User: The target is the transcriptional regulator DauR-like HTH domain-containing protein from Actinomycetota.

Target sequence: MADPRSHPLVAAVLPLVERVGGEVVAPEEIQAGDVPLVWEGETVAGVRLPDPGGGLERLIAEVERELGGPLRDLPRSAKQRAVRLLEERGAFAFRKSAELVAEALGVSRFTVYNYLNRGRR

Starting antibody Fv, numbered sequentially along each chain: VH: EVQLVQSGAEVKKPGESLKISCKGSGYILKYLIIGWVRQMPGKGLEWMGMINIAKSDTRYSPSFQGQVTISADKSITTAYLQWSSLKASDTAMYYCARNLVSDSPSIMAPWGQGTLVTVSS VL: DIVMTQTPLSSPVTLGQPASISCRSSQSLVDSDGDTYLSWLQQRPGQPPRLLIYKVSNRYSGVPDRFSGSGAGTDFTLKISRVEAEDVGVYYCMQGHGDTITFGGGTKVEIK

Folding the sequences together gives this model.
């Protein structure tokens, strides 16, 4: 078996994978949720990213920076805006996202559901 | 407008099971949140819990946790209230109501017509 | 749990005269952005409850302007400026602070 880390595509992405806390896996070890690396029609490795909760955590932190503080400390109108920004950025595609976003906001997950309804008329 | 229609009145004996329903129709938000309220004969209103129909995500009042089951079937936009073994003290009028899309679950409108449950030997 | 206490338990009123109903919560209903999640419901004889007032003082759609709400913090009032025959029933305050709902014990308004 050739070392997958020696492949040019794998070598090129390895610094990024390491920076985000992921790992390179062999082609036969690829699981659902891994990112296959394909070179000339052949899968040469996979990239396993950190727990999906880490991605949601980063989206929350990004919104906190934009809105000027921890979500739990925001006024209601800004909390509603935070939920809208998170929805636009795909935060609610993560597992248990409503519960985790509610925890970050300091509200119930039913309040988050109500905020998600706000965009409908 | 959304409308809530409840199943018909029930006369049961102690120890029997029962499942009553609350069906939503008309304009439906992304998440329809339905609360259940008990009113014993001659008494006031008691909140039992609520459910997000789309997610089957349920919150119980501490007083009713473990006493009833709240469930949903999103394919027909219906919430259910269920007893595995009825008691005479379950004799009451049962209402469902929608949380309005607003900033708070303190808004309950509209209300269903009520389902009278009578449990007697 | 937040306890909601209503007074009076019964309010007999002469037709055309005002009625006033009080509700007190065991803790503040004001949230971090200054909104207060206190509502008033009306239940006419033999009917389901209906929403009258939300967030202390806002009338729900279709509610006559003779109904008004006021209050702050823990003390709230529903007033009917001129009681009509159709106003007979039981009135409940309701709080939804957090993820639970509690009701006051109810006040029966009747024509004497």
């Amino acid at each position: 078996m050739a070392d997958p880390r020696s492949h040019p595509l794998v070598a090129a992405v390895l610094p990024l994978v390491e920076r985000v806390g992921g790992e390179v896996v062999a082609p036969e070890e690829i699981q659902a949720g891994d990112v296959p690396l394909v070179w000339e029609g052949e899968t040469v490795a996979g990239v396993r990213l950190p727990d999906p909760g880490g991605g949601l955590e980063r989206l929350i932190a990004e919104v906190e920076r934009e809105l000027g503080g921890p979500l739990r400390d925001l006024p209601r109108s800004a909390k509603q805006r935070a939920v809208r920004l998170l929805e636009e950025r795909g935060a609610f595609a993560f597992r248990k996202s409503a519960e985790l976003v509610a925890e970050a906001l300091g509200v119930s997950r039913f309040t988050v559901y109500n905020y998600l309804n706000r965009g409908r008329r | 407008e959304v409308q809530l229609v409840q199943s018909g009145a029930e006369v049961k004996k102690p120890g029997e099971s029962l499942k009553i329903s609350c069906k939503g129709s008309g304009y439906i938000l992304k998440y329809l949140i339905i609360g259940w309220v008990r009113q014993m004969p001659g008494k006031g209103l008691e909140w039992m819990g609520m459910i997000n129909i789309a997610k089957s995500d349920t919150r119980y009042s501490p007083s009713f946790q473990g006493q009833v089951t709240i469930s949903a079937d999103k394919s027909i936009t219906t919430a259910y209230l269920q007893w595995s073994s009825l008691k005479a003290s379950d004799t009451a009028m049962y209402y469902c109501a929608r949380n309005l899309v607003s900033d708070s679950p303190s808004i309950m409108a509209p209300w269903g017509q009520g389902t009278l449950v009578t449990v007697s030997s | 749990d937040i306890v909601m206490t209503q007074t009076p338990l019964s309010s007999p009123v002469t037709l055309g005269q005002p009625a006033s109903i009080s509700c007190r919560s065991s803790q503040s209903l004001v949230d971090s952005d200054g909104d207060t999640y206190l509502s008033w419901l009306q239940q006419r004889p033999g009917q389901p409850p209906r929403l009258l007032i939300y967030k202390v003082s806002n009338r729900y759609s279709g509610v006559p302007d003779r109904f008004s709400g006021s209050g702050a913090g823990t003390d709230f009032t529903l007033k009917i400026s001129r009681v009509e025959a159709e106003d007979v029933g039981v009135y409940y305050c309701m709080q939804g602070h957090g993820d639970t709902i509690t009701f006051g014990g109810g006040t029966k308004v009747e024509i004497k």

All structures and binding outcomes here are computed predictions, not laboratory measurements.

What happens with heavy V101H and light D33W?

Reply: Heavy Val101 grazes target Asn114, while light Asp33 rests against target Pro75 and Arg76 and hydrogen-bonds to the arginine's backbone. Predicted binding stays about the same. The histidine still only grazes Asn114, and the tryptophan covers target Leu74, Pro75, Arg76 and Lys79, perhaps making up for the lost hydrogen bond. The starting design remains the running best.

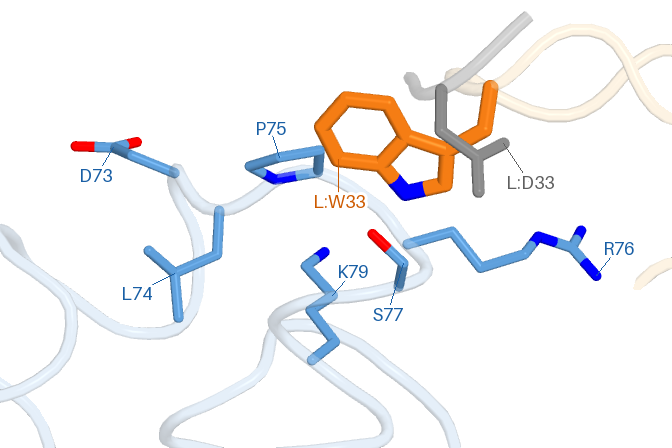
Light D33W is shown near target Leu74, Pro75, Arg76 and Lys79, with the old side chain gray, the new one orange and target residues blue. Dashes in these pictures mark polar contacts in a single prediction; the discussion ignores those that don't recur across predictions.

User: What about light D33S with light Y37R?

Reply: Both original residues hydrogen-bond to target Arg76, and Asp33 also touches target Pro75. This mutant is predicted to diminish binding. Its placement is uncertain, but removing an acid and adding a positive charge beside Arg76 plausibly creates repulsion.

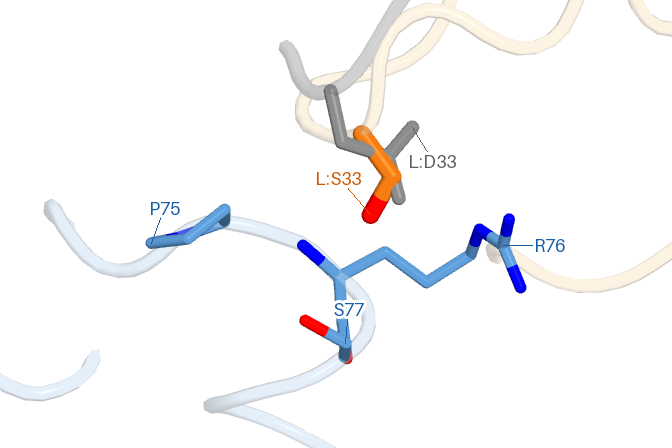
Light D33S is overlaid on the earlier pose beside target Pro75, Arg76 and Ser77.

User: And heavy Y31A with heavy S104T?

Reply: Heavy Tyr31 lies against target Tyr113 and Leu116 and makes a backbone hydrogen bond to target Asn117. Heavy Ser104 just brushes target Asn114. The pair is predicted to diminish binding sharply, and no reliable structure emerges. Losing the aromatic ring seems the likelier cause, though the mutations are not tested separately.

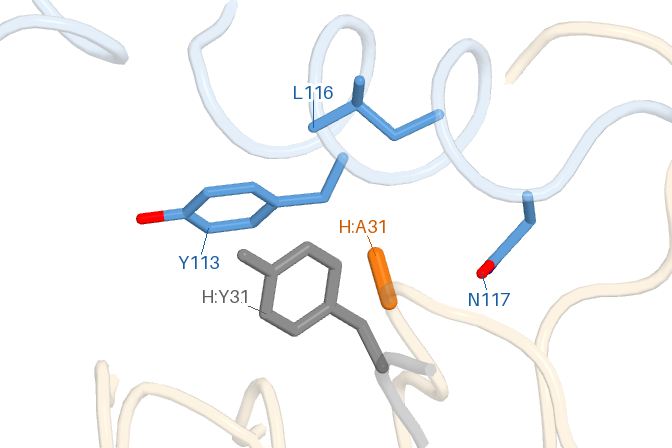
Heavy Y31A appears with target Tyr113, Leu116 and Asn117.

User: How do heavy K55F and heavy V101Y fare?

Reply: Heavy Lys55 leans on target Tyr113, and heavy Val101 hardly reaches target Asn114. Together the mutations are predicted to diminish binding. Either new ring might crowd the interface, but without a dependable pose the cause stays open.

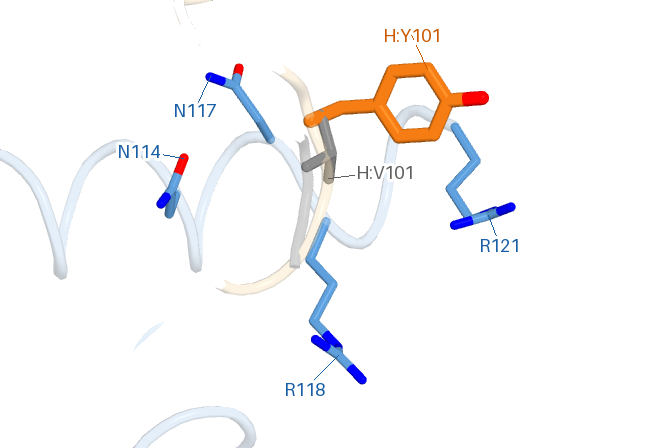
Heavy V101Y is drawn near target Asn114, Asn117, Arg118 and Arg121.

User: What do heavy K30E and heavy D57W do?

Reply: Heavy Lys30 forms a salt bridge with target Glu87 and also contacts target Asn117 and Arg120. Heavy Asp57 sits against target Arg109, Phe110 and Tyr113, pairing with the arginine's charge and hydrogen-bonding to the tyrosine. The changes are predicted to diminish binding greatly. The new contacts are unclear, but both salt bridges are presumably lost, and the glutamate could repel Glu87.

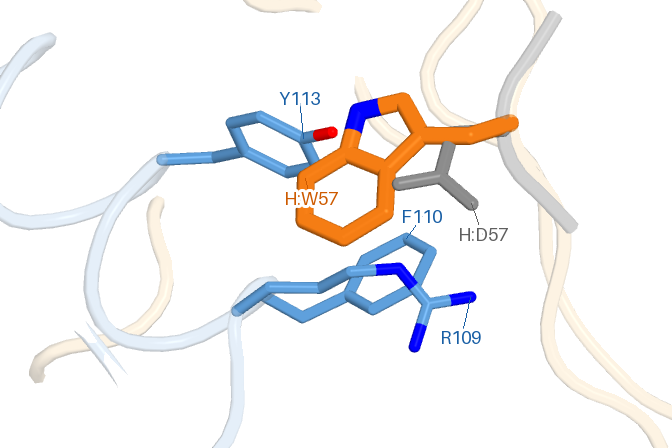
Heavy D57W is superimposed on the earlier pose with target Arg109, Phe110 and Tyr113.

User: What about heavy D57I with light D33L?

Reply: Each aspartate meets a target arginine: heavy Asp57 pairs with Arg109, and light Asp33 bonds to the backbone of Arg76. This mutant is predicted to diminish binding severely and has no trustworthy pose. Hydrocarbon side chains can make neither polar interaction, which may explain the loss.

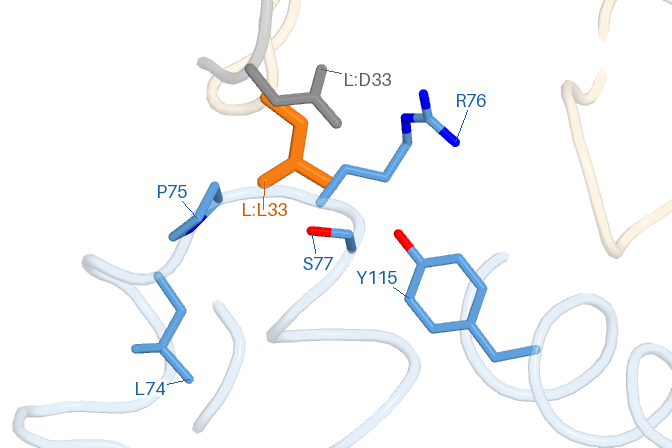
Light D33L is placed on the earlier pose near target Leu74, Pro75 and Arg76.

User: And heavy M108L with light D33Y?

Reply: Heavy Met108 has no consistent target contact, while light Asp33 touches target Pro75 and Arg76. Binding is predicted to hold roughly steady. The leucine also makes no lasting contact. The tyrosine keeps the packing and hydrogen-bonds to target Lys79 and the Leu74 backbone, but heavy Lys30 loses its backbone bond to target Asn117. Gains and losses may cancel.

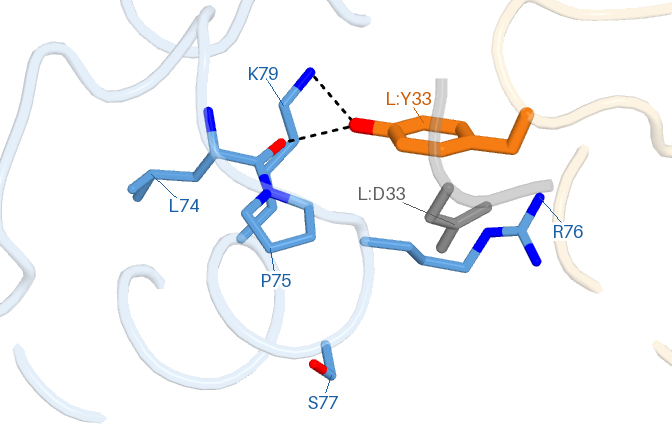
Light D33Y is shown with target Leu74, Pro75, Arg76 and Lys79.

User: What if heavy N52T accompanies light D33L?

Reply: Heavy Asn52 rests on target Tyr113, and light Asp33 on target Pro75 and Arg76. Little changes in predicted binding. The threonine still meets Tyr113, and the leucine touches target Arg76 and Lys79. Heavy Lys30 and Thr58 lose their backbone bonds to the target, and heavy Asp57 slips off target Phe110. Since light D33L is tolerated here, heavy D57I probably drives the loss when those two are combined.

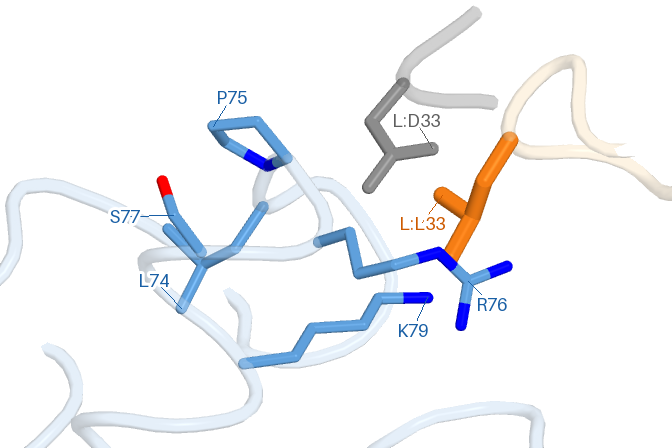
Light D33L appears beside target Pro75, Arg76 and Lys79.

User: How about heavy L29M and light D99G?

Reply: Heavy Leu29 contacts target Asn117, and light Asp99 contacts target Ser108. These mutations are predicted to diminish binding strongly, leaving no clear pose. Such modest contacts do not readily explain so large an effect, although glycine might loosen the light chain's third binding loop.

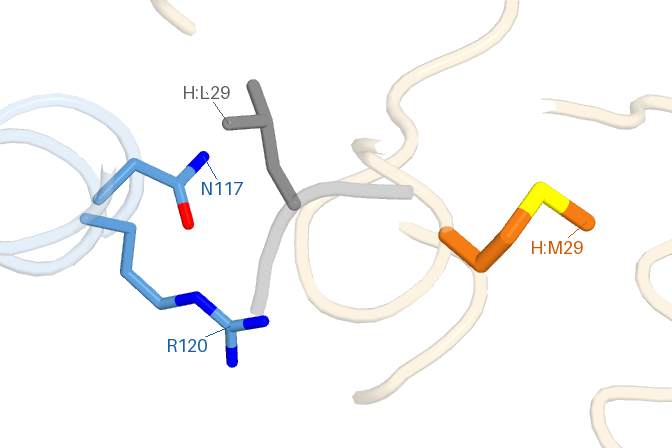
Heavy L29M is overlaid on the earlier pose by target Asn117 and Arg120.

User: What comes of heavy D57Y with light K55Y?

Reply: Heavy Asp57 holds the salt bridge to target Arg109, whereas light Lys55 sits near the like charge of target Arg76. The combination is predicted to diminish binding steeply, and its geometry is unresolved. Any relief of repulsion is probably outweighed by losing Asp57, since mutants with tryptophan, isoleucine or tyrosine there all fare badly.

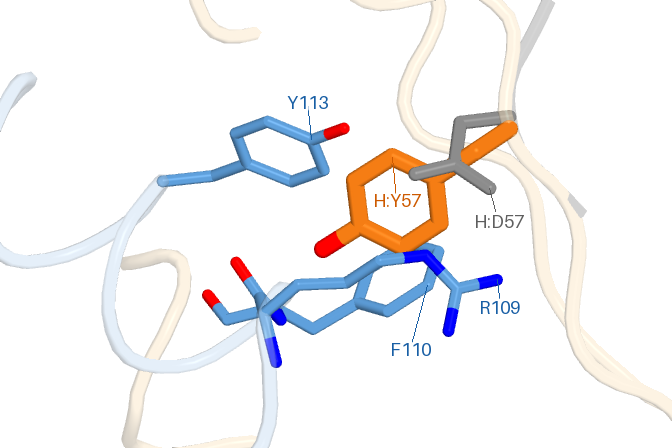
Heavy D57Y is set on the earlier pose among target Arg109, Phe110 and Tyr113.

User: What about heavy N52G with heavy K55L?

Reply: Heavy Asn52 and Lys55 both lie against target Tyr113. This mutant is predicted to boost binding and becomes the running best. Both new residues make backbone hydrogen bonds to Tyr113, and the leucine packs against that ring and target Ala98. Heavy Tyr31 gains packing and a hydrogen bond with target Glu87, and light Asp99 reaches target Phe110. Hydrogen bonds are lost from heavy Lys30 to target Asn117 and from light Asp33 and Tyr37 to target Arg76. Glycine may let the loop settle around Tyr113 while leucine adds nonpolar contact, but their contributions cannot be separated.

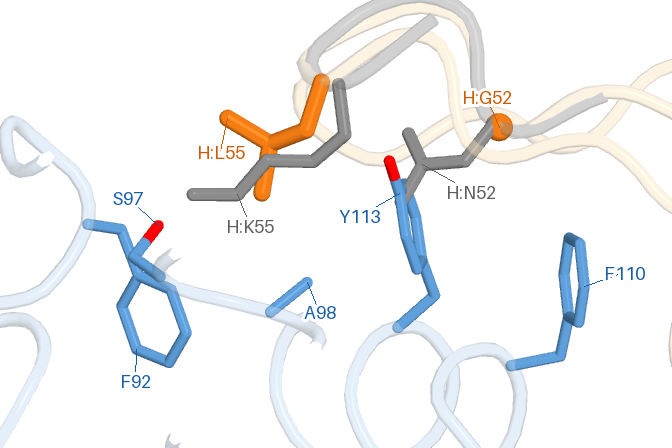
Heavy N52G and K55L are shown near target Ala98, Phe110 and Tyr113, with the earlier binder overlaid on the mutant's pose.

User: On that background, what do heavy I33T and heavy S104D do?

Reply: Heavy Ile33 nestles against target Phe110 and Tyr113, and heavy Ser104 skims target Asn114 and Arg118. Relative to the running best, the pair is predicted to diminish binding sharply. No firm pose is available, but a smaller, polar threonine would likely cover those rings poorly, and the new aspartate may also contribute.

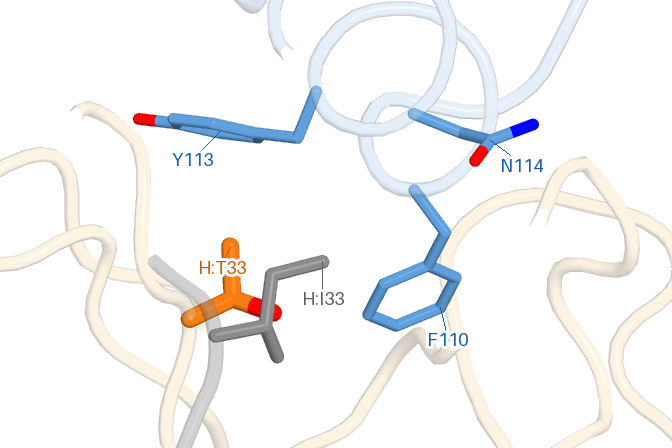
Heavy I33T is drawn with target Phe110, Tyr113 and Asn114.

User: And heavy Y27F with light D99P?

Reply: Heavy Tyr27 makes no stable target contact, while light Asp99 now hydrogen-bonds to target Ser108 and touches target Phe110. The mutant is predicted to diminish binding greatly, with no reliable placement. Suspicion falls on proline, which lacks the aspartate's polar side chain and restricts the loop, especially as the mutant with glycine there also suffers.

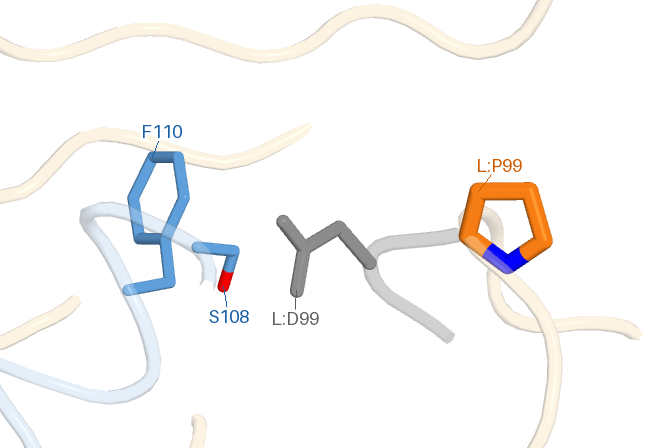
Light D99P appears next to target Ser108 and Phe110.

User: How do heavy L55W and light D33N fare?

Reply: Heavy Leu55 contacts target Ala98 and Tyr113, and light Asp33 now forms a salt bridge with target Arg76. The two mutations are predicted to boost binding, so both join the running best. Tryptophan keeps the leucine's contacts and extends to target Phe92 and Leu116, while asparagine rests on Arg76 without the salt bridge. Heavy Tyr31 leaves Tyr113, and heavy Thr58 loses its backbone bond to target Arg109.

Fuller coverage of the hydrophobic patch is the likely gain, though neither mutation is isolated. The earlier loss with heavy K55F might therefore reflect its partner, heavy V101Y, or the absence of heavy Gly52.

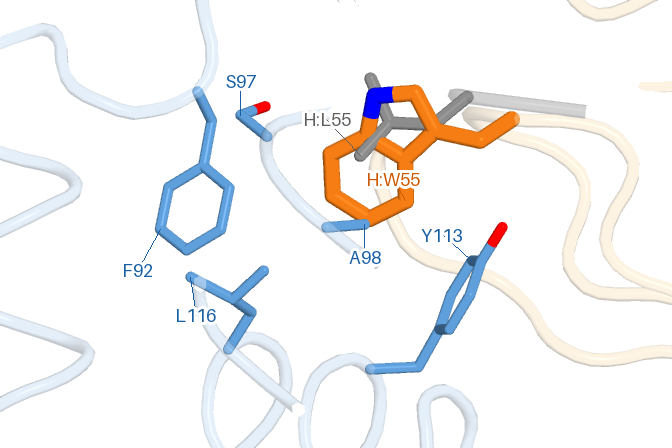
Heavy L55W is shown among target Phe92, Ala98, Tyr113 and Leu116.

User: What happens with heavy G52R and light Y37M?

Reply: Heavy Gly52 makes a backbone hydrogen bond to target Tyr113, and in the running best light Tyr37 again bonds to target Arg76. Replacing them is predicted to diminish binding severely, so neither mutation is kept. The pose is uncertain, but arginine may crowd Tyr113, and methionine lacks tyrosine's hydrogen-bonding hydroxyl.

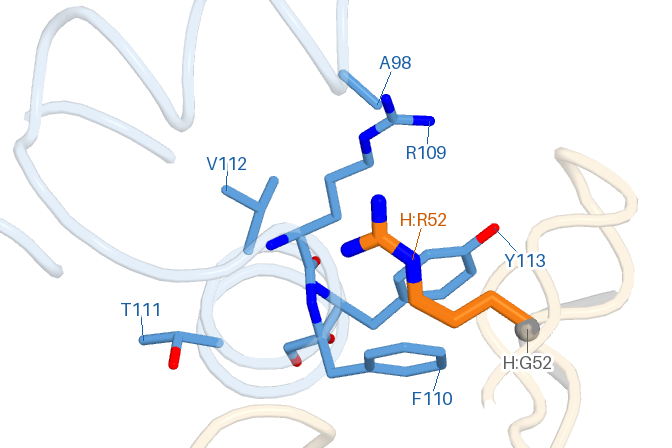
Heavy G52R is overlaid on the earlier pose near target Arg109, Phe110 and Tyr113.

User: Which design comes out best overall?

Reply: It carries heavy N52G, heavy K55W (by way of leucine) and light D33N. Together they are predicted to boost binding greatly over the start, with moderate confidence in the modelled interface.

Final sequence: VH: EVQLVQSGAEVKKPGESLKISCKGSGYILKYLIIGWVRQMPGKGLEWMGMIGIAWSDTRYSPSFQGQVTISADKSITTAYLQWSSLKASDTAMYYCARNLVSDSPSIMAPWGQGTLVTVSS VL: DIVMTQTPLSSPVTLGQPASISCRSSQSLVDSNGDTYLSWLQQRPGQPPRLLIYKVSNRYSGVPDRFSGSGAGTDFTLKISRVEAEDVGVYYCMQGHGDTITFGGGTKVEIK

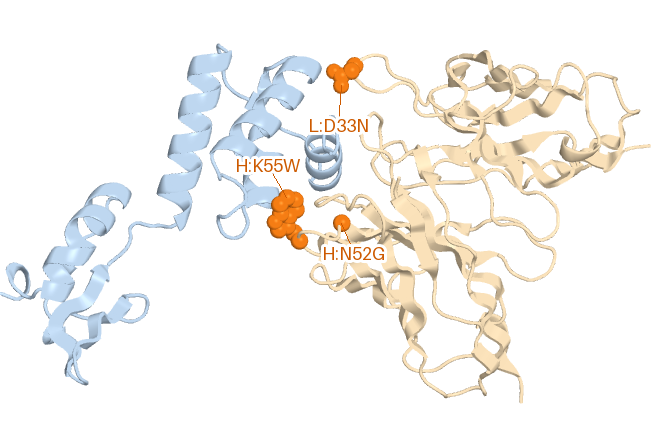
The whole complex shows the target in pale blue and the binder in pale orange, with side chains that differ from the start as orange spheres.

User: What does this target want from a binder?

Reply: The predictions favor hydrophobic cover around target Phe110 and Tyr113. Heavy Ile33 touches both rings, heavy Met50 and Arg59 meet Phe110, and tryptophan at heavy 55 spans target Phe92, Ala98, Tyr113 and Leu116, accompanied by glycine at heavy 52. Heavy Tyr31 supplies a ring against target Leu116 and a hydrogen bond to target Glu87.

They also favor polar partners around that patch: heavy Asp57 for target Arg109, light Asp99 for target Ser108, and light Asp35 and Tyr37 for target Arg76. Light 33 is more permissive, accepting aromatic, aliphatic or amide side chains.

Because the mutations come in pairs, individual cautions are inferences. The predictions argue against hydrophobic replacements for heavy Asp57, shrinking heavy Tyr31 or Ile33, a long charged side chain at heavy 52, glycine or proline at light 99, and extra positive charge near target Arg76.